A nanobody against the Prp protease of Leptonema illini

The target was Prp, a ribosomal processing cysteine protease from Leptonema illini, and the sequence used may represent one domain of it. Its binding site comprised a helical face, the neighbouring strands and a short loop.

Target sequence: MIEISLRSDSEGRLTELQATGHAGLAVKGNDILCAAVSALLENLAAGLSEVVKAAEVRRDGDELRILIRPEAATELLCGTTLLTLKRLQSQHPDRIRITIQPELS

Starting nanobody: QVQLVESGGGLVRPGGSLRLSCAASGSITAGNTVGWYRQAPGKQRELVARILVLWLEFYADSVKGRFTISRDNAKNAVYLQMNSLKPEDTAVYYCNAYNLLRGGNEYWGQGTQVTVSS

Numbering is sequential along each chain and follows no antibody scheme. Structures and outcomes alike were computed, so every effect on binding is a plausible estimate rather than a measurement.

At the start, the nanobody's Tyr37, Leu47, Arg50, Tyr98 and Glu106 met the target loop at Glu11 to Arg13, and Arg50 also paired with target Glu75. CDR2 spanned the strands and helical face, while Leu100 and Leu101 of CDR3 lay against the helix around target Leu76. Each variant was made from, and compared with, the best design so far, called the reference.

1. Val53Ile and Leu54Ala in CDR2, with Tyr98Val in CDR3, were predicted to be beneficial. Ile53 kept valine's contact with target Gly79, where the absence of a side chain leaves room for a hydrophobic group. Position 54 gave up a marginal contact with target Leu83, and position 98 left target Arg13. Meanwhile, binder Arg50 gained packing against Arg13, and Trp55 against target Leu82. Trimming two side chains may have let their neighbours settle closer. All three substitutions entered the reference.

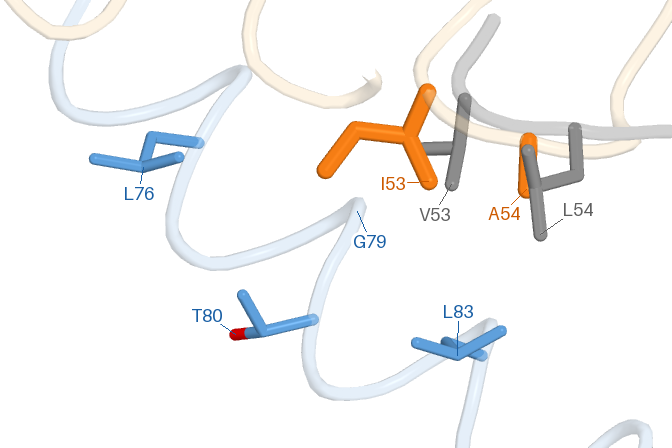
Val53Ile and Leu54Ala near target Leu76, Gly79, Thr80 and Leu83, with old side chains gray, new ones orange and target residues blue. Here and below, any dashes link polar atoms that lie close in one sampled model; a bond that most other predictions lack is treated as absent in the text.

2. The variant carrying Leu52Ile, Ile53Arg, Phe58Trp and Leu100Glu was predicted to bind far worse. It could not be placed reliably on the target. In the reference, Leu52 had contacted target Leu14 and Glu75, Ile53 had covered Gly79, and Phe58 had rested on Ser8, Leu14 and Ile100. Binder Leu100 had packed against target Ala72, Glu75 and Leu76, where a glutamate would plausibly meet both a nonpolar surface and a like charge. The reference was kept.

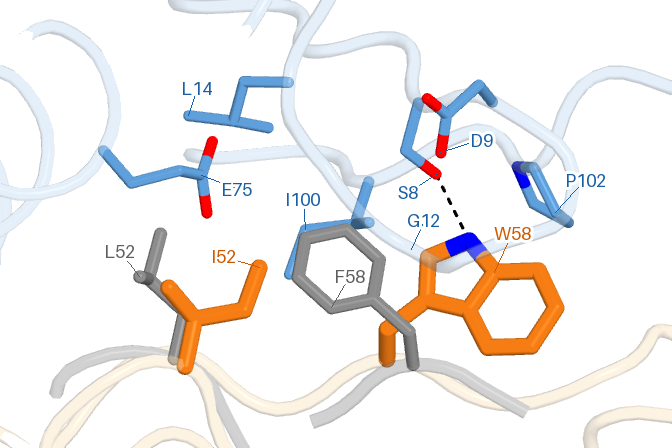
Phe58Trp and Leu52Ile with target Ser8, Leu14, Glu75 and Ile100.

3. Arg50Gln with Trp55Val, both in CDR2, was predicted to be strongly deleterious. No dependable binding mode emerged. Arg50 had formed the salt bridge to target Glu75, hydrogen-bonded to the Gly12 backbone and packed against Gly12 and Arg13. Glutamine is shorter and uncharged, so it probably could not link helix and loop in this way. Valine also offered less surface than Trp55 had laid on target Leu82, Leu83 and Lys86.

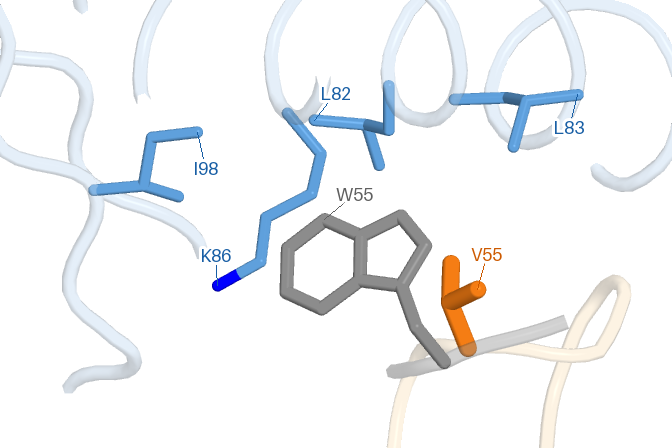
Trp55Val, superposed on the reference pose, beside target Leu82, Leu83 and Lys86.

4. With Leu52Asp in CDR2 and Asn105Leu in CDR3, the nanobody was predicted to bind better. Neither new residue held a persistent contact, and position 52 lost its packing against target Leu14 and Glu75. Elsewhere, binder Tyr37 gained a hydrogen bond to target Glu11, Arg50 gained one to the Glu11 backbone, and Ile53 reached Leu76. Arg50 left target Arg13, and Trp55 stopped packing against Leu82 and Leu83. The benefit may have come from this reseating. The variant became the reference.

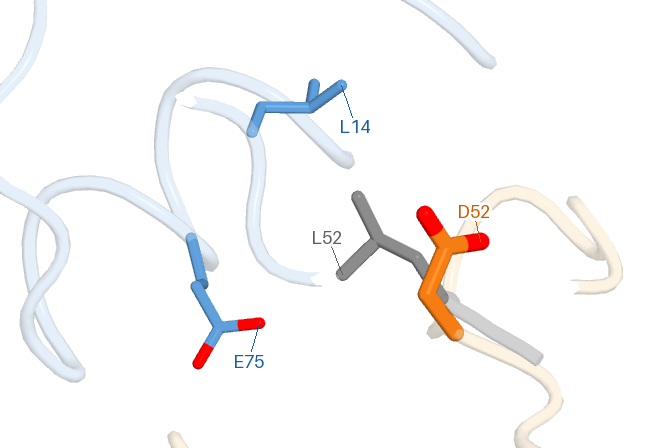
Leu52Asp with target Leu14 and Glu75.

5. Ile28Leu, Thr29Ser and Thr33Val in CDR1, together with Asn99Asp in CDR3, were predicted to be beneficial. None of the original residues had held a steady contact, and of the new ones only Val33 brushed the target, at Glu75. An effect on loop conformation was conceivable, but the contacts did not explain the gain. All four were carried forward.

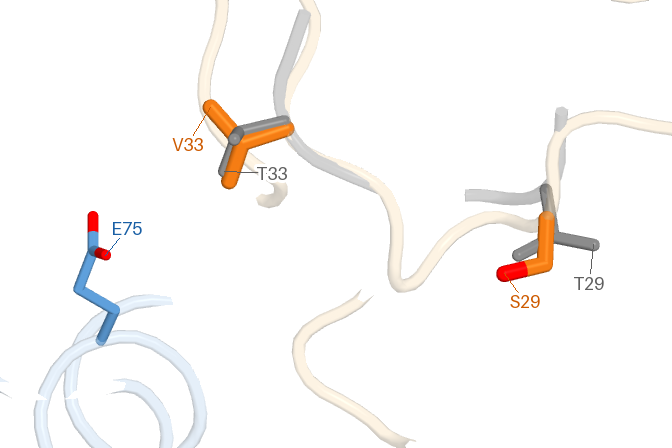
Thr33Val and Thr29Ser with target Glu75.

6. Combining Arg50Thr with Gly103Tyr gave a variant predicted to bind much worse. Its position on the target was left uncertain. Arg50 had been hydrogen-bonding to the backbones of target Glu11 and Gly12 while pairing with Glu75, a span that a short, neutral threonine could hardly cover. Binder Gly103 in CDR3 had only grazed target Ala72, and a tyrosine there may have added crowding.

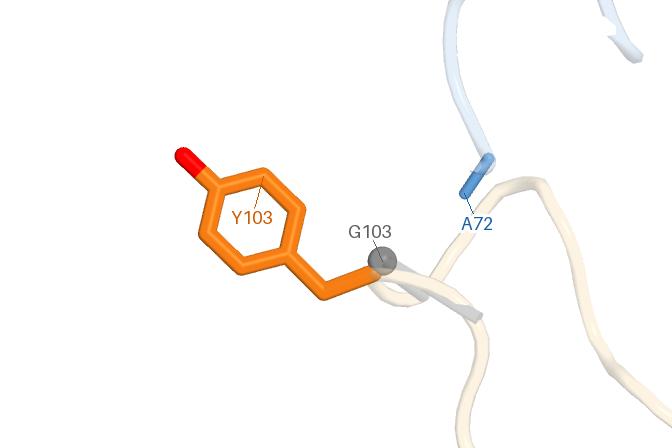
Gly103Tyr, superposed on the reference pose, near target Ala72.

7. Phe58Glu and Gly103Glu were together predicted to be highly deleterious. The model found no convincing arrangement of the complex. In the current reference, Phe58 lay against target Ser8, Ser10 and Gly12, small residues that allow a flat ring to approach the backbone. Glutamate removed that ring, and the second glutamate replaced a glycine beside target Ala72. Two added negative charges may also have suited this acidic site poorly.

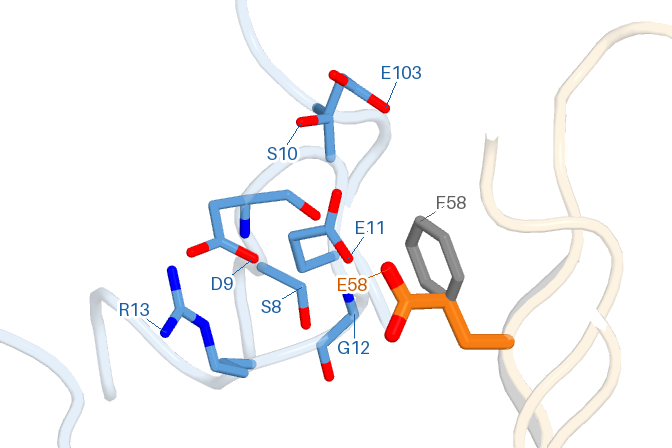
Phe58Glu, superposed on the reference pose, beside the target segment from Ser8 to Arg13 and target Glu103.

8. Ser29Thr, Asn32Tyr and Val34Leu in CDR1, plus Trp55Gly in CDR2, were predicted to be neutral. The CDR1 positions had no lasting target contacts before or after. Trp55 by now only skimmed target Leu83 and Lys86; glycine stayed marginally in touch with Lys86, while binder Ala54 picked up Leu83. The large indole therefore seemed to contribute little in this reference, which was retained.

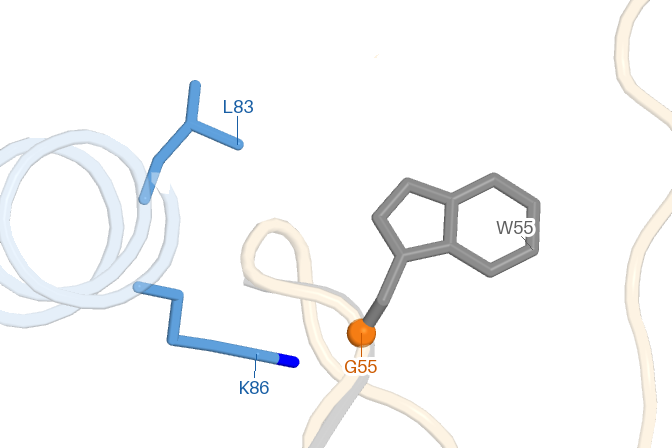
Trp55Gly with target Leu83 and Lys86.

9. The pair Ile53Thr and Leu100Phe was predicted to bind far worse. No well-defined complex was obtained. Both positions faced the helix, Ile53 at target Leu76 and Gly79, and Leu100 at Ala72, Glu75 and Leu76. Threonine brought a hydroxyl to a nonpolar patch, while phenylalanine remained hydrophobic but was larger and less adaptable in shape. Either could have spoiled the fit around Leu76.

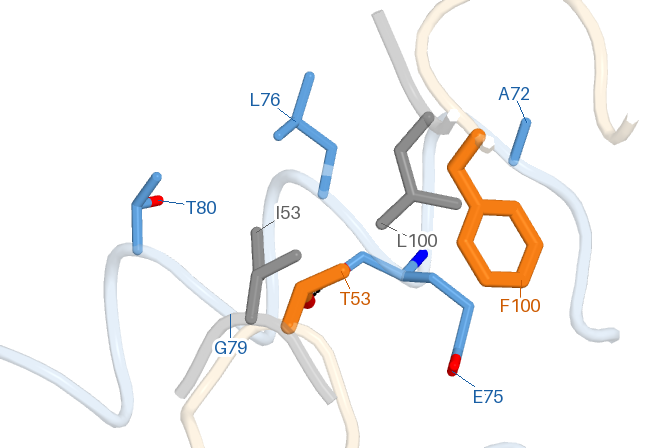
Ile53Thr and Leu100Phe against target Ala72, Glu75, Leu76 and Gly79.

10. Ile53Arg, Ala54Tyr, Leu56Lys and Leu100Ile were predicted to be severely deleterious as a set. The variant had no trustworthy docking position. Ala54 had sat against target Gly79 and Leu82, with a backbone hydrogen bond to Lys86, probably leaving little room for tyrosine. Lys56 put a positive charge where leucine had packed on target Lys86, and Arg53 put another over Leu76 and Gly79. Ile100 altered the branching of a further helix contact, so no single cause could be identified.

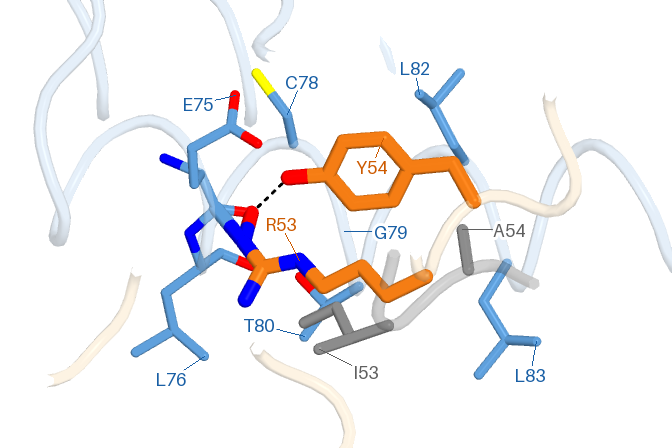
Ala54Tyr and Ile53Arg along the target helix, including Leu76, Gly79, Leu82 and Leu83.

11. Ser29Thr, Val34Leu, Asp52Asn and Trp55Gly left predicted binding essentially unchanged. Positions 29, 34 and 52 remained without steady target contacts. Gly55 again just reached target Lys86, and binder Ala54 again gained Leu83, although Tyr37 lost its hydrogen bond to target Glu11. The negative charge at position 52 thus appeared dispensable in this combination. The reference stood.

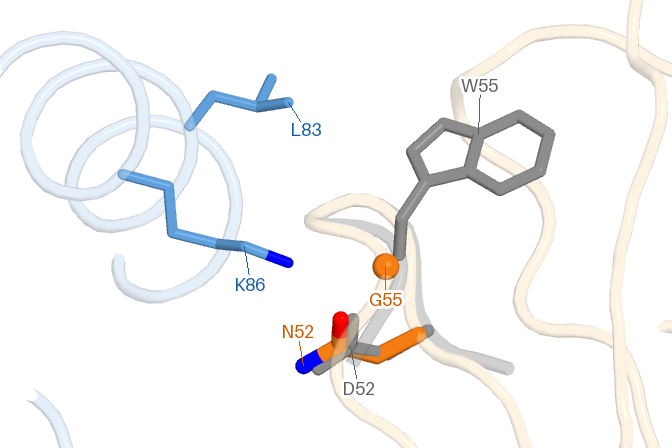
Trp55Gly and Asp52Asn with target Leu83 and Lys86.

12. For Ser29Thr, Asn32His, Val34Leu and Trp55Asp, the predicted effect was neutral. The CDR1 residues stayed out of regular contact, and Asp55 made the same glancing contacts with target Leu83 and Lys86 as tryptophan had. An aspartate near a lysine might have formed a salt bridge, but none appeared, consistent with a peripheral position. These substitutions were not kept.

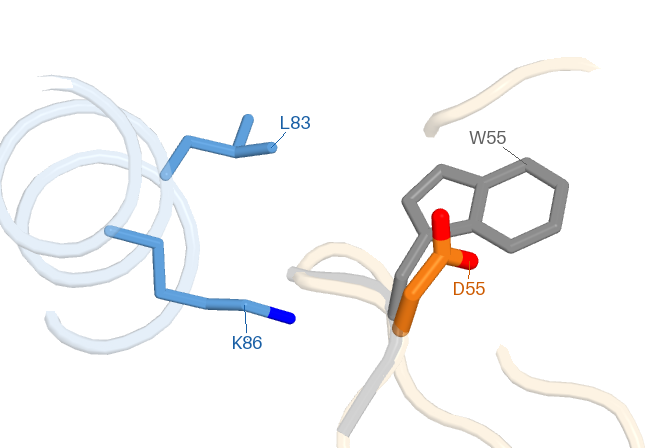
Trp55Asp with target Leu83 and Lys86.

13. Val33Met, Phe58Tyr and Gly104Ser yielded a variant predicted to bind much worse. Locally it looked attractive: Met33 packed on target Glu75, which valine had only brushed, and Tyr58 kept the ring's contacts while hydrogen-bonding to the Ser10 backbone and to target Glu103. Ser104, like glycine, merely grazed target Ala72. However, binder Arg50 lost its Glu75 salt bridge and its hydrogen bond and packing with Gly12, and binder Asp61 came close to the like-charged target Glu103. These costs probably outweighed the new contacts.

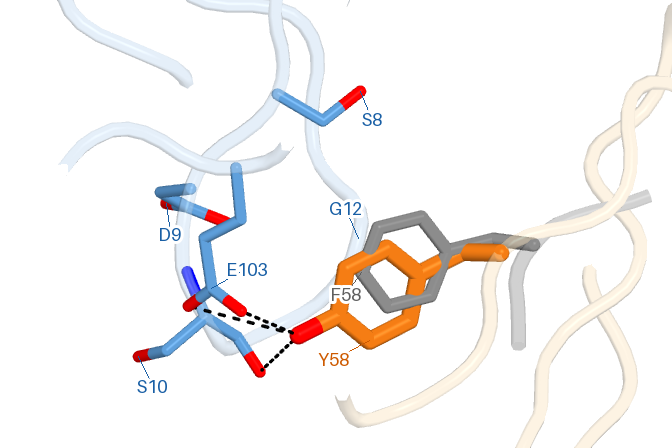
Phe58Tyr with target Ser8, Ser10, Gly12 and Glu103.

14. Arg50Thr paired with Ile53Gln was predicted to be strongly deleterious. The nanobody could not be positioned with confidence. Threonine again removed the guanidinium group that had joined target Glu11 and Gly12 to Glu75, while glutamine replaced the hydrocarbon covering Leu76 and Gly79 with a polar amide. The main polar anchor and a hydrophobic contact were probably lost together.

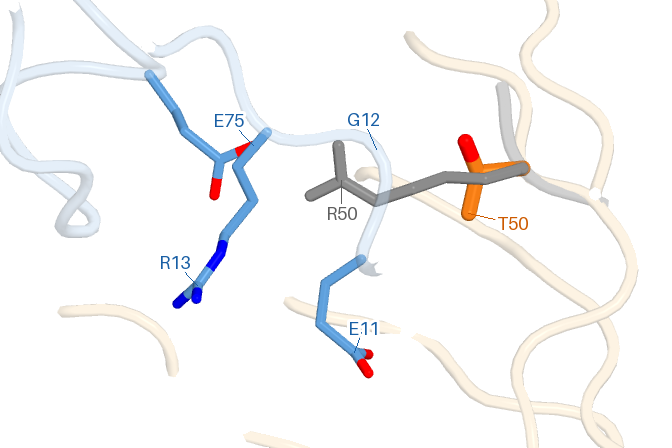
Arg50Thr, superposed on the reference pose, with target Glu11, Gly12, Arg13 and Glu75.

15. With Leu56Ile and Leu100Val, the nanobody was predicted to bind worse. Position 56 exchanged its contact with target Lys86 for packing on target Leu82 and Ile100. Binder Val100 still met Ala72 and Leu76 but no longer packed against Glu75. Leucine's extra reach may have mattered, although the shift at position 56 could also have contributed.

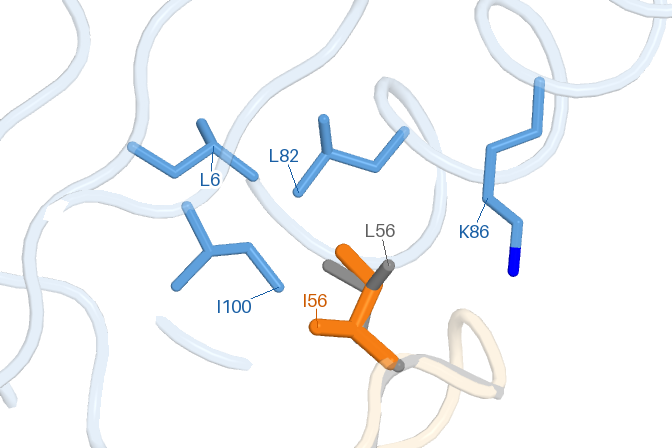
Leu56Ile among target Leu6, Leu82, Lys86 and Ile100.

16. Leu100Ala and Gly103Asn, both in CDR3, were predicted to be markedly deleterious. Where leucine had packed against target Ala72, Glu75 and Leu76, alanine made only faint contact with Ala72 and Leu76. Asn103 touched Ala72 as lightly as glycine had. Lost hydrophobic packing was the likeliest explanation, though replacing a glycine can also strain a loop.

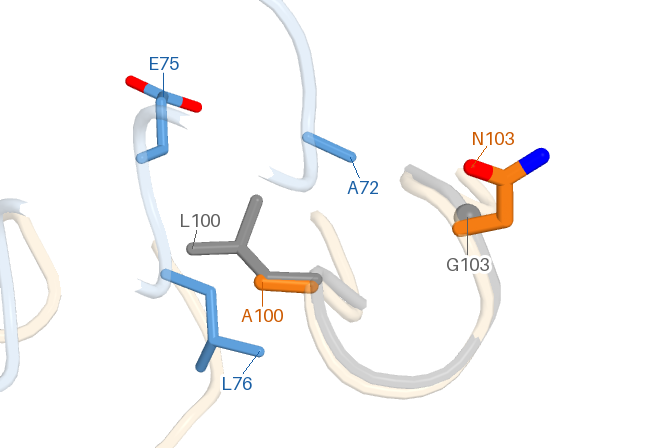
Leu100Ala and Gly103Asn with target Ala72, Glu75 and Leu76.

17. The CDR2 combination Arg50Thr, Ile53Val, Leu56Asn and Phe58Leu was predicted to bind far worse. No credible binding geometry remained. It removed the arginine linking the target loop to Glu75, shortened the side chain over Leu76 and Gly79, made the contact with Lys86 polar, and took the ring away from Ser8, Ser10 and Gly12. Valine had occupied position 53 at the start, so the other substitutions were the stronger suspects.

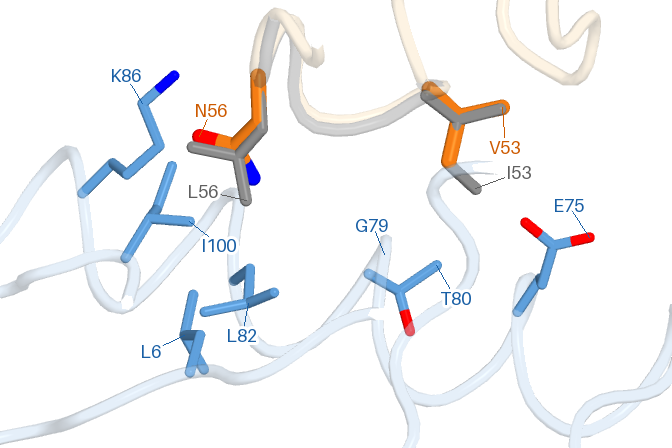
Ile53Val and Leu56Asn, superposed on the reference pose, near target Gly79, Leu82 and Lys86.

The best design overall was variant 5, which combined the substitutions of variants 1, 4 and 5. It was predicted to bind far better than the starting nanobody, with moderate confidence in the modelled interface.

Final sequence: QVQLVESGGGLVRPGGSLRLSCAASGSLSAGNVVGWYRQAPGKQRELVARIDIAWLEFYADSVKGRFTISRDNAKNAVYLQMNSLKPEDTAVYYCNAVDLLRGGLEYWGQGTQVTVSS

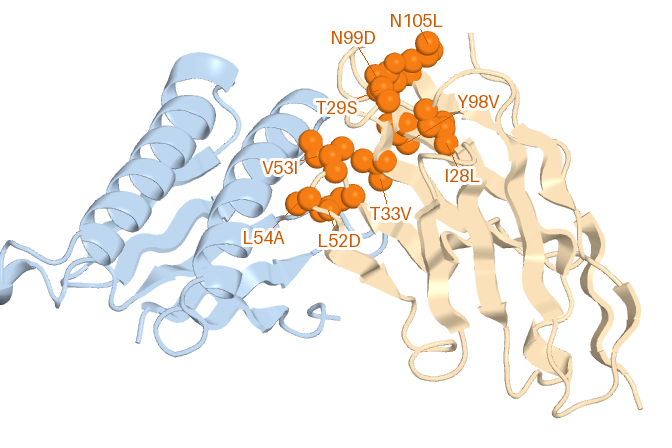
The final complex, with the target pale blue, the nanobody pale orange and side chains that differ from the start as orange spheres.

Because substitutions always came in groups, the preferences of this target remained inferences. Most consistently, the predictions favored a long, positive side chain at binder position 50, with arginine joining target Glu75 to the Glu11 and Gly12 backbones. Every variant that replaced it or broke its salt bridge fared far worse. Beside it, framework Tyr37 hydrogen-bonded to target Glu11, and Leu47 packed against the same residue.

On the helix, the predictions favored medium-sized aliphatic side chains: binder Ile53 over target Leu76 and Gly79, Leu100 across Ala72, Glu75 and Leu76, and Leu101, never varied, on Leu76. A small Ala54 fitted against target Gly79 and Leu82, and Leu56 lay along Lys86. At the target's Ser8 to Gly12 segment, phenylalanine was the preferred residue at binder position 58. Binder positions 29, 32, 34, 52 and 55 accepted some changes at little predicted cost.

The predictions argued against polar or charged residues at binder position 53, a shorter, bulkier or charged replacement for Leu100, added acidic groups facing the target's acidic loop or Glu75, and any new contact gained at the expense of Arg50.